# Side-chain changes in a nanobody modelled against an Escherichia coli sugar kinase

Target, the sugar kinase: MSIICFPNFAEAKLLTGKETLDEIADCFLACGVKTVVIKTGKDGCFIKRGDMTMKVPAVAGITAIDTIGAGDNFASGFIAALLEGKNLRECARFANATAAISVLSVGATTGVKNRKLVEQLLEEYEG

Starting nanobody binder, numbered sequentially along the chain: DVQLQASGGGSVQAGGSLRLSCVASQNIDSFFGMGWYRQVPGSQRERVALINDLGPDYAGSVEGRFTISRDNAKNSIYLQMNNLKPEDSAVYYCRAQDFRDYWGQGTQVTVSS

Predicted structure:
Amino acid sequence: MSIICFPNFAEAKLLTGKETLDEIADCFLACGVKTVVIKTGKDGCFIKRGDMTMKVPAVAGITAIDTIGAGDNFASGFIAALLEGKNLRECARFANATAAISVLSVGATTGVKNRKLVEQLLEEYEG
Amino acid sequence: DVQLQASGGGSVQAGGSLRLSCVASQNIDSFFGMGWYRQVPGSQRERVALINDLGPDYAGSVEGRFTISRDNAKNSIYLQMNNLKPEDSAVYYCRAQDFRDYWGQGTQVTVSS
Repeated sequence: MSIICFPNFAEAKLLTGKETLDEIADCFLACGVKTVVIKTGKDGCFIKRGDMTMKVPAVAGITAIDTIGAGDNFASGFIAALLEGKNLRECARFANATAAISVLSVGATTGVKNRKLVEQLLEEYEG
Repeated sequence: DVQLQASGGGSVQAGGSLRLSCVASQNIDSFFGMGWYRQVPGSQRERVALINDLGPDYAGSVEGRFTISRDNAKNSIYLQMNNLKPEDSAVYYCRAQDFRDYWGQGTQVTVSS
């Protein structure tokens, strides 16, 4: 059981037997998770904590966060932003951007270069 | 809307202690996190300490000297500041966060040599 979880939408539907993001999130909250962040592929992510919800759209034109490793990059980006003290919306925005950059930059990057690209993408990101 | 009221600032000699308090207008369980930031004139606000679902975290410059805590019954967080140094002088701001950020009014801390 985790304080924050990052389920993929398709897998979470199968595990919970629920159809909507809100119902799926409620299942995880009922199990003791405090914050649920459902990755929704091309649609970005959905966050629920208590009664509050937010959808954060994916980076425009870069929506393939279902590749191998994109989910891990999403979660790593989210936690990194969280440890930096960002609010939940900004954590989700950073996570979406991190996942998007990881899809584009396989085999061509350093950690510093990837961070800089993520920050540049966030400046243009409307979500 | 959310209101945060910070208090407990003041003047103290180097090596002294102060305790800051921040009272929220609502139940703080609803916030993902809360924290303390500080600012000297002409600089950006810098993170001092925060407390969220992952536990407390501190800036390196204050680790071991400052302690953040929360009291849900009083809708409050606190910052215990020990072994204060002149470089700790600043306006200290309380912050709460959910999907947005909320800021309190600052409280001045002045540490003289």

All structures and binding outcomes here are computer predictions, not measurements.

Variant 1. With the starting design as the reference, what does Ser30Gln in the binder's CDR1 do? Prediction: Computed binding is essentially unchanged, so the reference stays. Serine only grazes the target's Arg49 and Met52, while glutamine hydrogen-bonds to Arg49 through its backbone. That bond needs no particular side chain, and the longer amide brings no evident benefit.

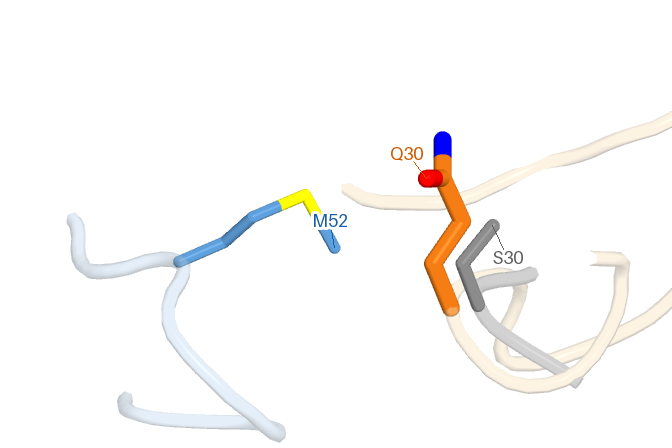
Ser30Gln near target Met52, with the old side chain gray, the new one orange and target residues blue, as in all close-ups. Here and below, any dashes link polar atoms that lie close in one sampled model; the text goes by what most predictions agree on, which may be fewer bonds.

Variant 2. What follows from Phe31Trp in CDR1 with Phe99Lys and Asp101Tyr in CDR3? Prediction: The modelled interaction gets weaker, and the reference stands. Trp31 keeps a backbone bond to target Arg49, and Tyr101 adds contacts with target Lys86 and Glu90. Lys99, however, gives up the phenylalanine's contacts with target Ile47 and Leu88. A charged group may suit that hydrophobic patch poorly, though its effect is not isolated.

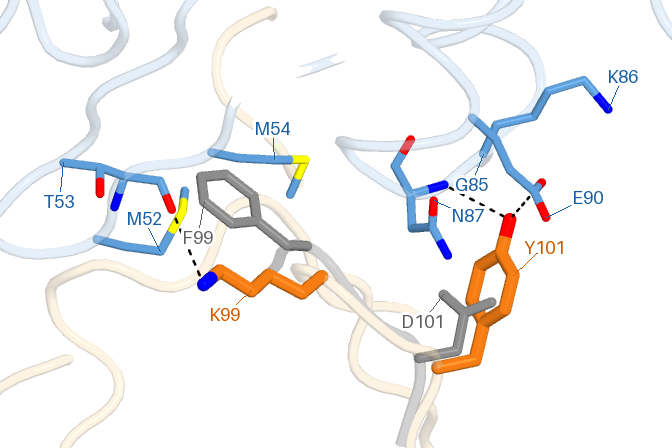
Phe99Lys and Asp101Tyr with target Met52, Thr53, Met54, Lys86, Asn87 and Glu90.

Variant 3. How does the binder fare with Ser30Gly and Phe32Ile in CDR1 and Phe99Met in CDR3? Prediction: Predicted affinity is higher, and this becomes the reference. Gly30 forms a backbone bond to target Arg49, while Ile32 preserves packing against target Arg49, Leu82 and Leu88. Met99 retains the phenylalanine's partners, target Ile47, Met52, Thr53, Met54 and Leu88, and adds a main-chain hydrogen bond with Arg89. Its flexibility may let the loop settle closer, but the gain belongs to the changes together.

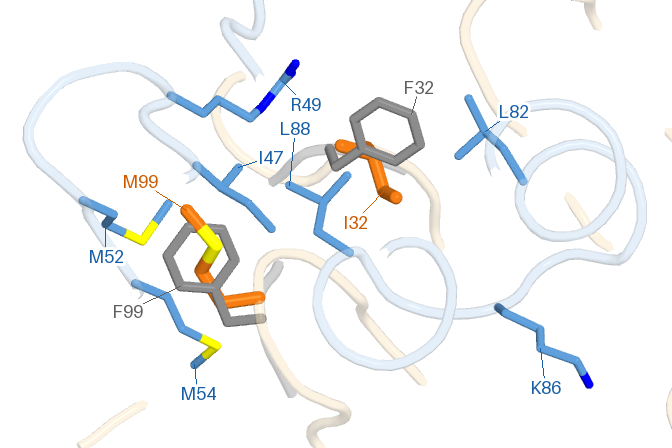
Phe99Met and Phe32Ile among target Ile47, Arg49, Met52, Met54, Leu82 and Leu88.

Variant 4. What is the effect of Asp98Glu in CDR3? Prediction: The change is predicted to be tolerated, with no gain, and is not kept. Both acids rest against target Met52 and share a main-chain hydrogen bond with target Leu88, which plausibly makes the extra length unimportant. Elsewhere, CDR2 gains contacts while CDR1 loses some.

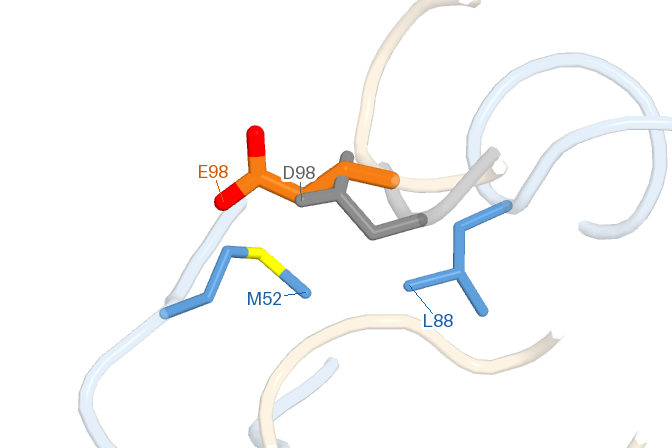
Asp98Glu beside target Met52 and Leu88.

Variant 5. What happens with Leu50Ala and Asp53Thr in CDR2 and Asp98Gly in CDR3? Prediction: The calculation strongly disfavors them, and the reference holds. No reliable complex emerges, so only the old contacts are known: Leu50 brushes target Gly85, Asp53 meets target Met1 and hydrogen-bonds to Ser2, and Asp98 engages target Met52 and Leu88. Glycine might loosen CDR3, but any of the changes could be responsible.

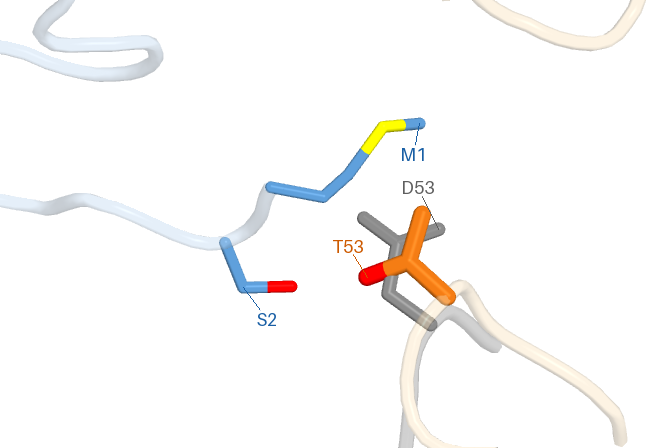
Asp53Thr laid onto the reference pose, near target Met1 and Ser2.

Variant 6. Where do Leu50Phe in CDR2 and Arg95Lys and Asp98Pro in CDR3 leave the design? Prediction: Computed binding stays about level, and the reference is retained. Phe50 lies more fully against target Gly85, but Lys95 lacks arginine's hydrogen bond to that residue's backbone. Pro98, which has no amide hydrogen, keeps contact with target Met52 and loses the main-chain bond to Leu88. Gains and losses may cancel.

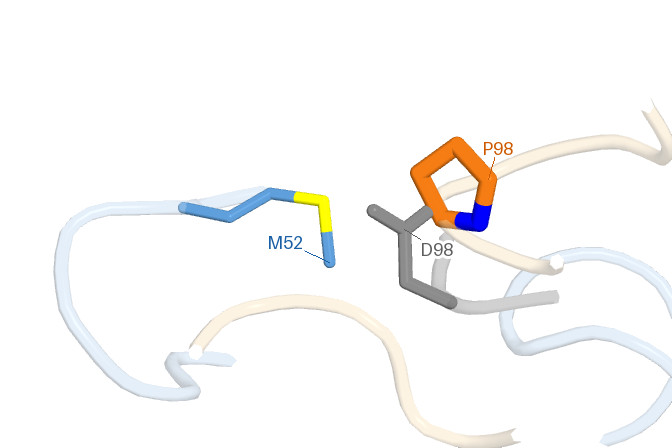
Asp98Pro next to target Met52.

Variant 7. What comes of Gly30Ala in CDR1, Leu50Met in CDR2 and Asp101Ser in CDR3? Prediction: Predicted affinity is about the same, so none is carried forward. Ala30 preserves the backbone bond to target Arg49, and Met50 reaches target Leu83 and Gly85. Ser101 packs less against target Asn87 but still hydrogen-bonds to it, suggesting that this contact does not require a charge.

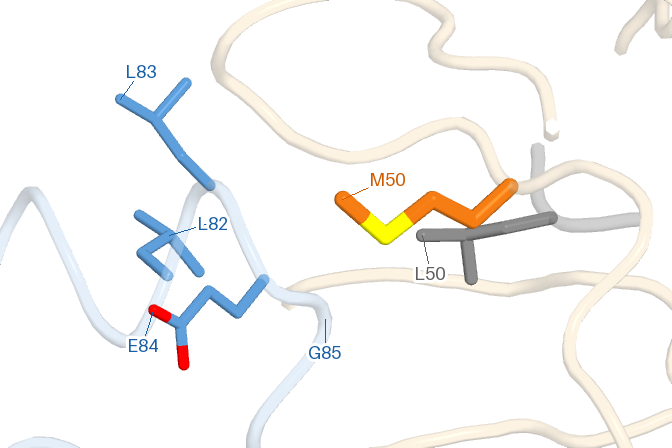
Leu50Met beside target Leu82, Leu83, Glu84 and Gly85.

Variant 8. How does Arg100Ile in CDR3 compare with the reference? Prediction: The modelled interaction gets stronger, making this the new reference. Arginine lies against target Met54 but holds its positive charge near target Arg89. Isoleucine only skims target Met54 and Asn87, so relief of repulsion is a likelier explanation than packing. The binder's Asp98 also gains a salt bridge to target Arg49.

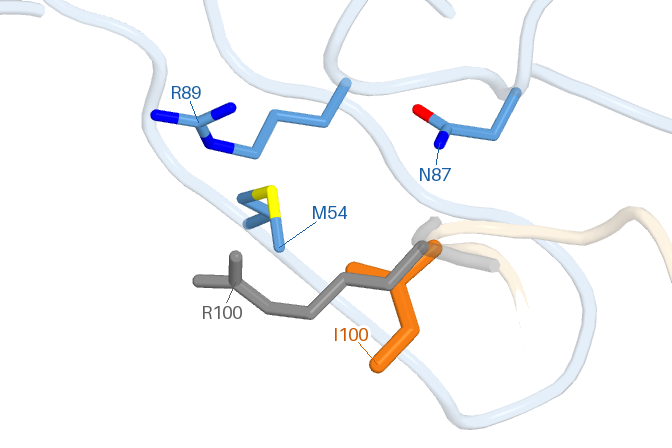
Arg100Ile with target Met54, Asn87 and Arg89.

Variant 9. What do Gly30Leu and Phe31Ile in CDR1 do alongside Leu50Val in CDR2? Prediction: Computed binding goes down, and the changes are dropped. Position 30 keeps its backbone bond to target Arg49, position 31 remains marginal, and Val50 contacts target Gly85. These local contacts do not explain the decline, although loss of the salt bridge from binder Asp98 to Arg49 may contribute.

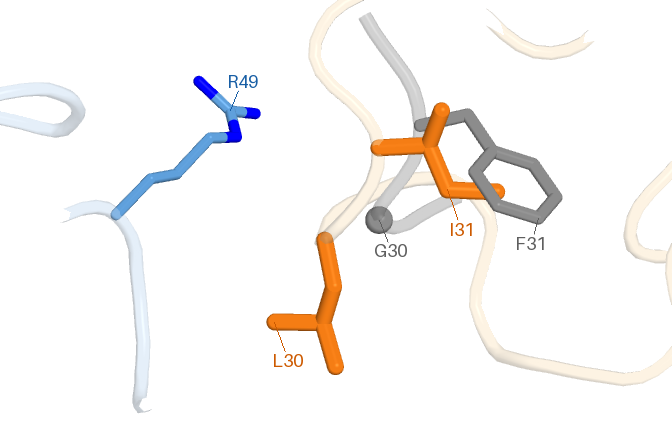
Gly30Leu and Phe31Ile near target Arg49.

Variant 10. What results from Ile32Asp in CDR1, Asp53Glu in CDR2 and Asp101Ser in CDR3? Prediction: Predicted affinity is much lower, and the reference remains. Asp32 gains a salt bridge to target Arg49 and still meets Leu82, but loses Leu88. Glu53 stays at the fringe, near target Met1 and Ser2, and Ser101 bonds to target Asn87 as in variant 7. The likeliest cost is placing a carboxylate against leucines, where shedding its water is poorly repaid.

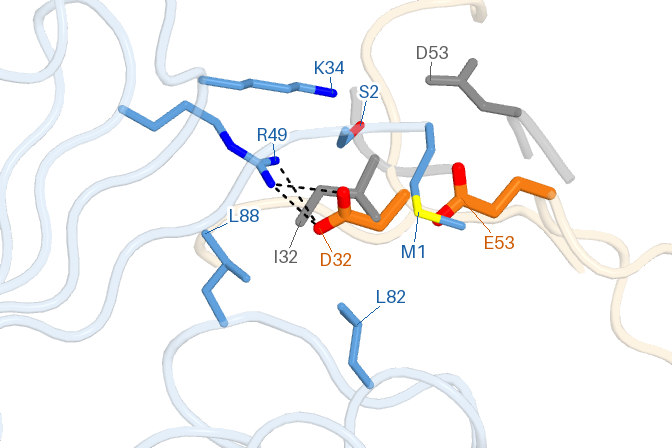
Ile32Asp and Asp53Glu with target Met1, Ser2, Lys34, Arg49, Leu82 and Leu88.

Variant 11. How do Ile32Thr in CDR1, Leu54Asn in CDR2 and Tyr102Phe in CDR3 fare? Prediction: Together they are predicted to be highly damaging and are discarded. The model cannot place this binder with confidence. In the reference, Ile32 contacts target Arg49, Leu82 and Leu88, Leu54 meets target Met1, and Tyr102 hardly reaches target Met52. Making the hydrophobic positions 32 and 54 polar is a plausible cause.

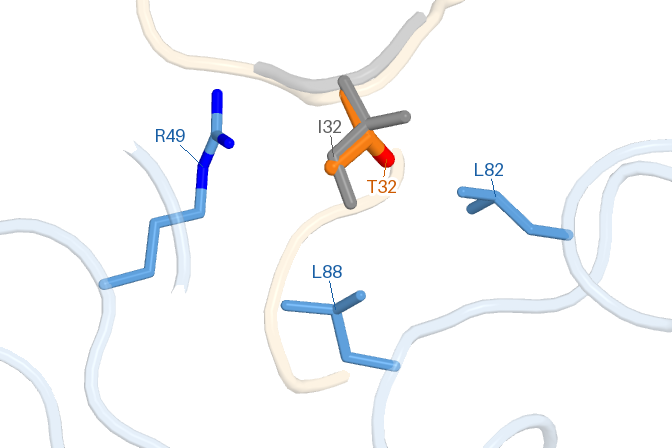
Ile32Thr laid onto the reference pose, beside target Arg49, Leu82 and Leu88.

Variant 12. What is the outcome of Ile32Phe in CDR1 with Leu50Phe and Tyr58Leu in CDR2? Prediction: Computed binding goes up, and this variant becomes the reference. The restored Phe32 keeps isoleucine's partners and also reaches target Ile4. Phe50 covers target Gly85, while neither residue at 58 makes lasting contact. Binder Gln97 gains a hydrogen bond to the backbone of target Leu82, and binder Met99 one to that of Leu88. Fuller packing may help, though no change is isolated and Phe50 also appeared in the neutral variant 6.

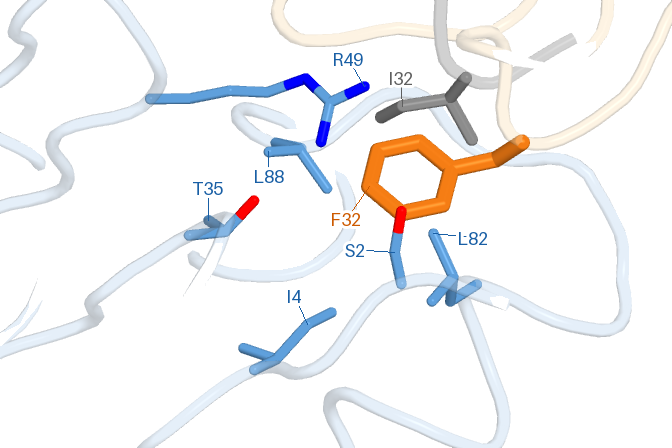
Ile32Phe among target Ser2, Ile4, Thr35, Arg49, Leu82 and Leu88.

Variant 13. What does Gln97Glu in CDR3 do? Prediction: The modelled interaction gets far weaker, so glutamine stays. No dependable pose is found. Gln97 nestles against target Gly85 and Lys86 and hydrogen-bonds to the backbones of Leu82 and Lys86. Glutamate has nearly the same shape but cannot donate side-chain hydrogen bonds, and its charge would probably clash with backbone carbonyl oxygens.

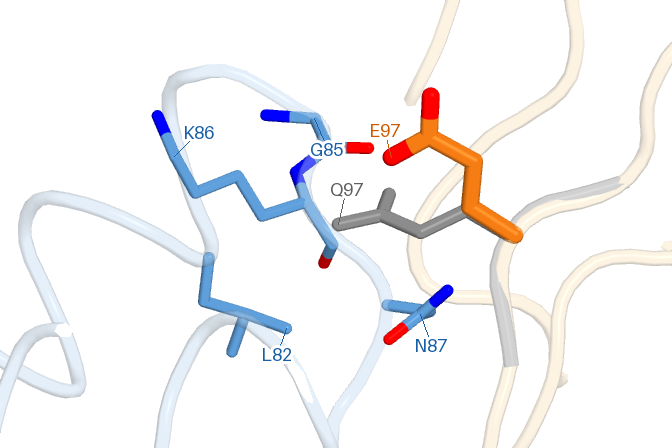
Gln97Glu laid onto the reference pose, with target Leu82, Gly85, Lys86 and Asn87.

Variant 14. What follows from Leu54Tyr in CDR2 with Met99Leu and Asp101Glu in CDR3? Prediction: Predicted affinity falls steeply, and the reference is kept. The binder's placement becomes uncertain. Previously, Leu54 touches target Leu83, Asp101 bonds to target Asn87, and Met99 fits between target residues 47–49, 52–54 and Leu88. Branched leucine may fit that space poorly, but the other changes could also be at fault.

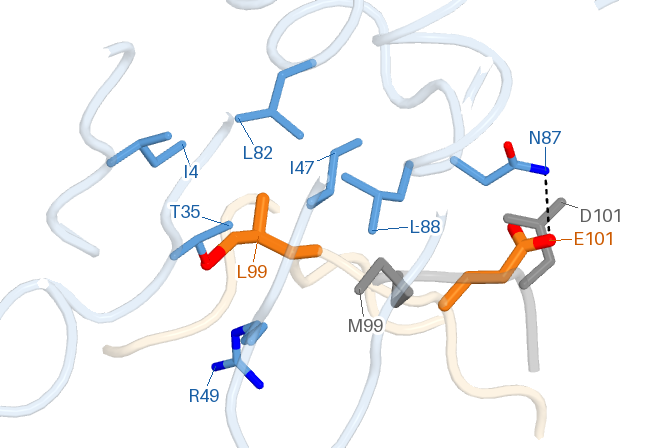
Met99Leu and Asp101Glu with target Ile4, Thr35, Ile47, Arg49, Leu82, Asn87 and Leu88.

Variant 15. How does Met99Tyr in CDR3 fare on its own? Prediction: It is strongly disfavored by the calculation, and methionine is retained. Tyrosine still meets target Arg49, Met52, Met54 and Leu88, but loses Ile47, Lys48, Thr53 and the main-chain bonds with Leu88 and Arg89. Phenylalanine reaches Ile47 in the starting design, so the added hydroxyl may matter as well as the ring's rigidity.

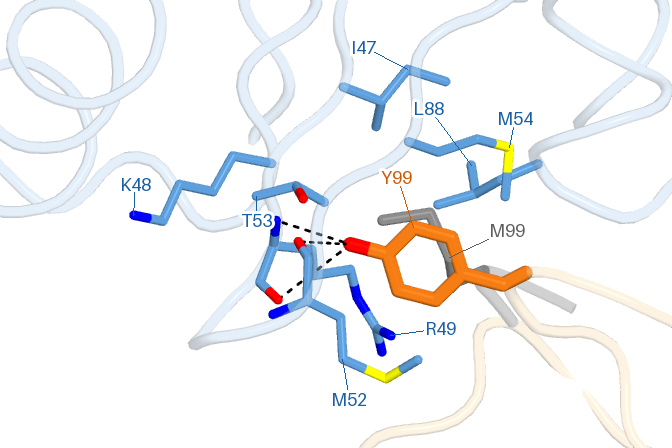
Met99Tyr among target Ile47, Lys48, Arg49, Met52, Thr53, Met54 and Leu88.

Variant 16. What happens with Leu54Phe in CDR2 and Ile100Leu and Asp101Asn in CDR3? Prediction: Computed binding goes down, leaving the reference in place. Phe54 adds target Met1 to its contact with Leu83, Leu100 sits more firmly against target Met54, and Asn101 keeps the bond to target Asn87. The contacts do not account for the loss.

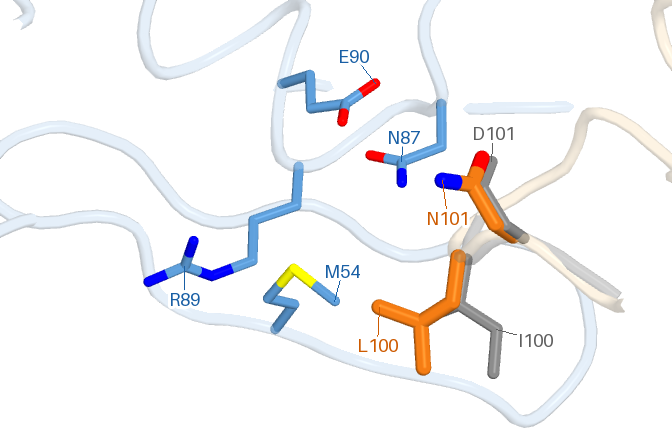
Asp101Asn and Ile100Leu with target Met54, Asn87, Arg89 and Glu90.

Variant 17. What is the effect of Ile100Lys in CDR3? Prediction: The modelled interaction gets much weaker, so isoleucine stays. Lysine loses the light contact with target Met54 and only brushes Asn87, while binder Met99 loses its main-chain bond to target Leu88. Together with variant 8, this suggests that positive charge is unwelcome near target Arg89.

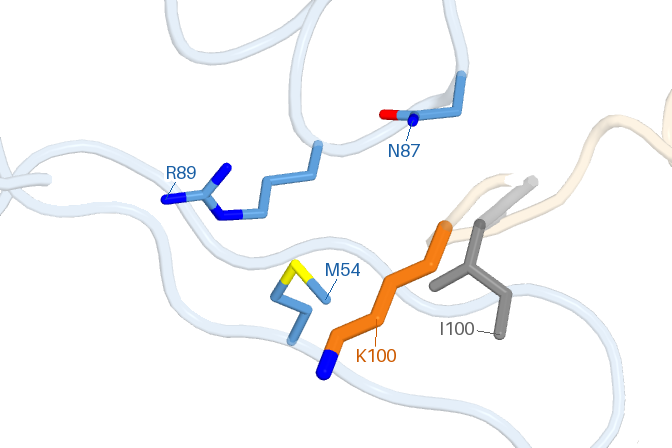
Ile100Lys near target Met54, Asn87 and Arg89.

Variant 18. What comes of Phe32Trp in CDR1 with Met99Thr and Tyr102Met in CDR3? Prediction: Predicted affinity is far lower, and the reference stands. The binder shifts, and Trp32 extends its contacts to target residues including Thr35, Phe78 and Cys91. Thr99 retains only target Met52 and Met54, Met102 makes no lasting contact, and binder Gln97 loses its bond to target Leu82 and its packing against Gly85 and Lys86. The bulky indole and shortened residue 99 may together unseat CDR3.

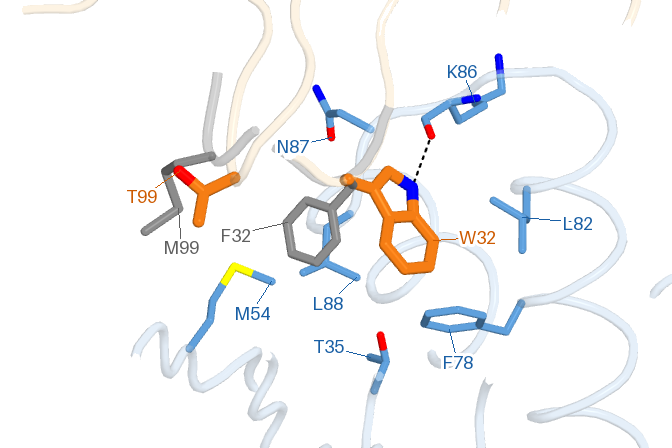
Phe32Trp and Met99Thr, with the reference binder laid onto the new pose, among target Thr35, Met54, Phe78, Leu82, Lys86, Asn87 and Leu88.

The best design is variant 12, with a confidently modelled interface and predicted binding far stronger than at the start. It carries Ser30Gly, Leu50Phe, Tyr58Leu, Phe99Met and Arg100Ile, with the original Phe32 restored.

Final sequence: DVQLQASGGGSVQAGGSLRLSCVASQNIDGFFGMGWYRQVPGSQRERVAFINDLGPDLAGSVEGRFTISRDNAKNSIYLQMNNLKPEDSAVYYCRAQDMIDYWGQGTQVTVSS

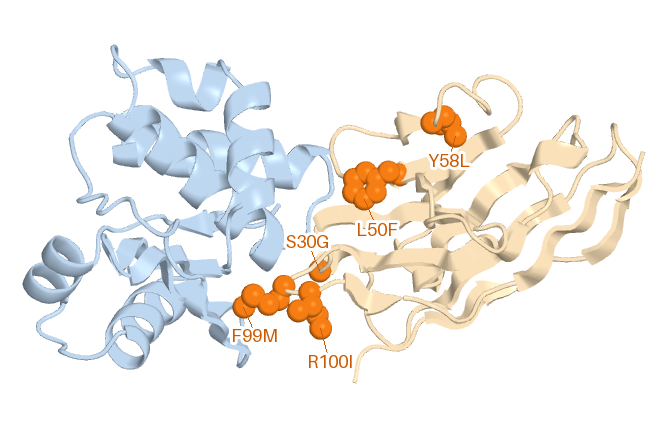
The final complex, with the target pale blue, the binder pale orange and side chains that differ from the start as orange spheres.

Against this target, the predictions favor an interface carried by binder positions 32, 97 and 99. Position 32 suits a hydrophobic residue, phenylalanine or isoleucine, against target Arg49, Leu82 and Leu88. Position 97 favors glutamine, whose amide can bond to the backbone of target Leu82 and Lys86. Position 99 does best with slender, flexible methionine among target Ile47, Met52, Met54 and Leu88, with its backbone paired to Leu88 and Arg89. Nearby, uncharged isoleucine is favored at 100.

The supporting contacts appear more forgiving: binder Phe50 and Arg95 at target Gly85, Asp98 at target Arg49 and Leu88, and a small hydrogen-bonding residue at 101 facing target Asn87.

The predictions argue most directly against glutamate at 97, tyrosine at 99 and positive charge at 100. With less certainty, because other changes came along, they also disfavor polar residues or tryptophan at 32, and lysine, leucine or threonine at 99.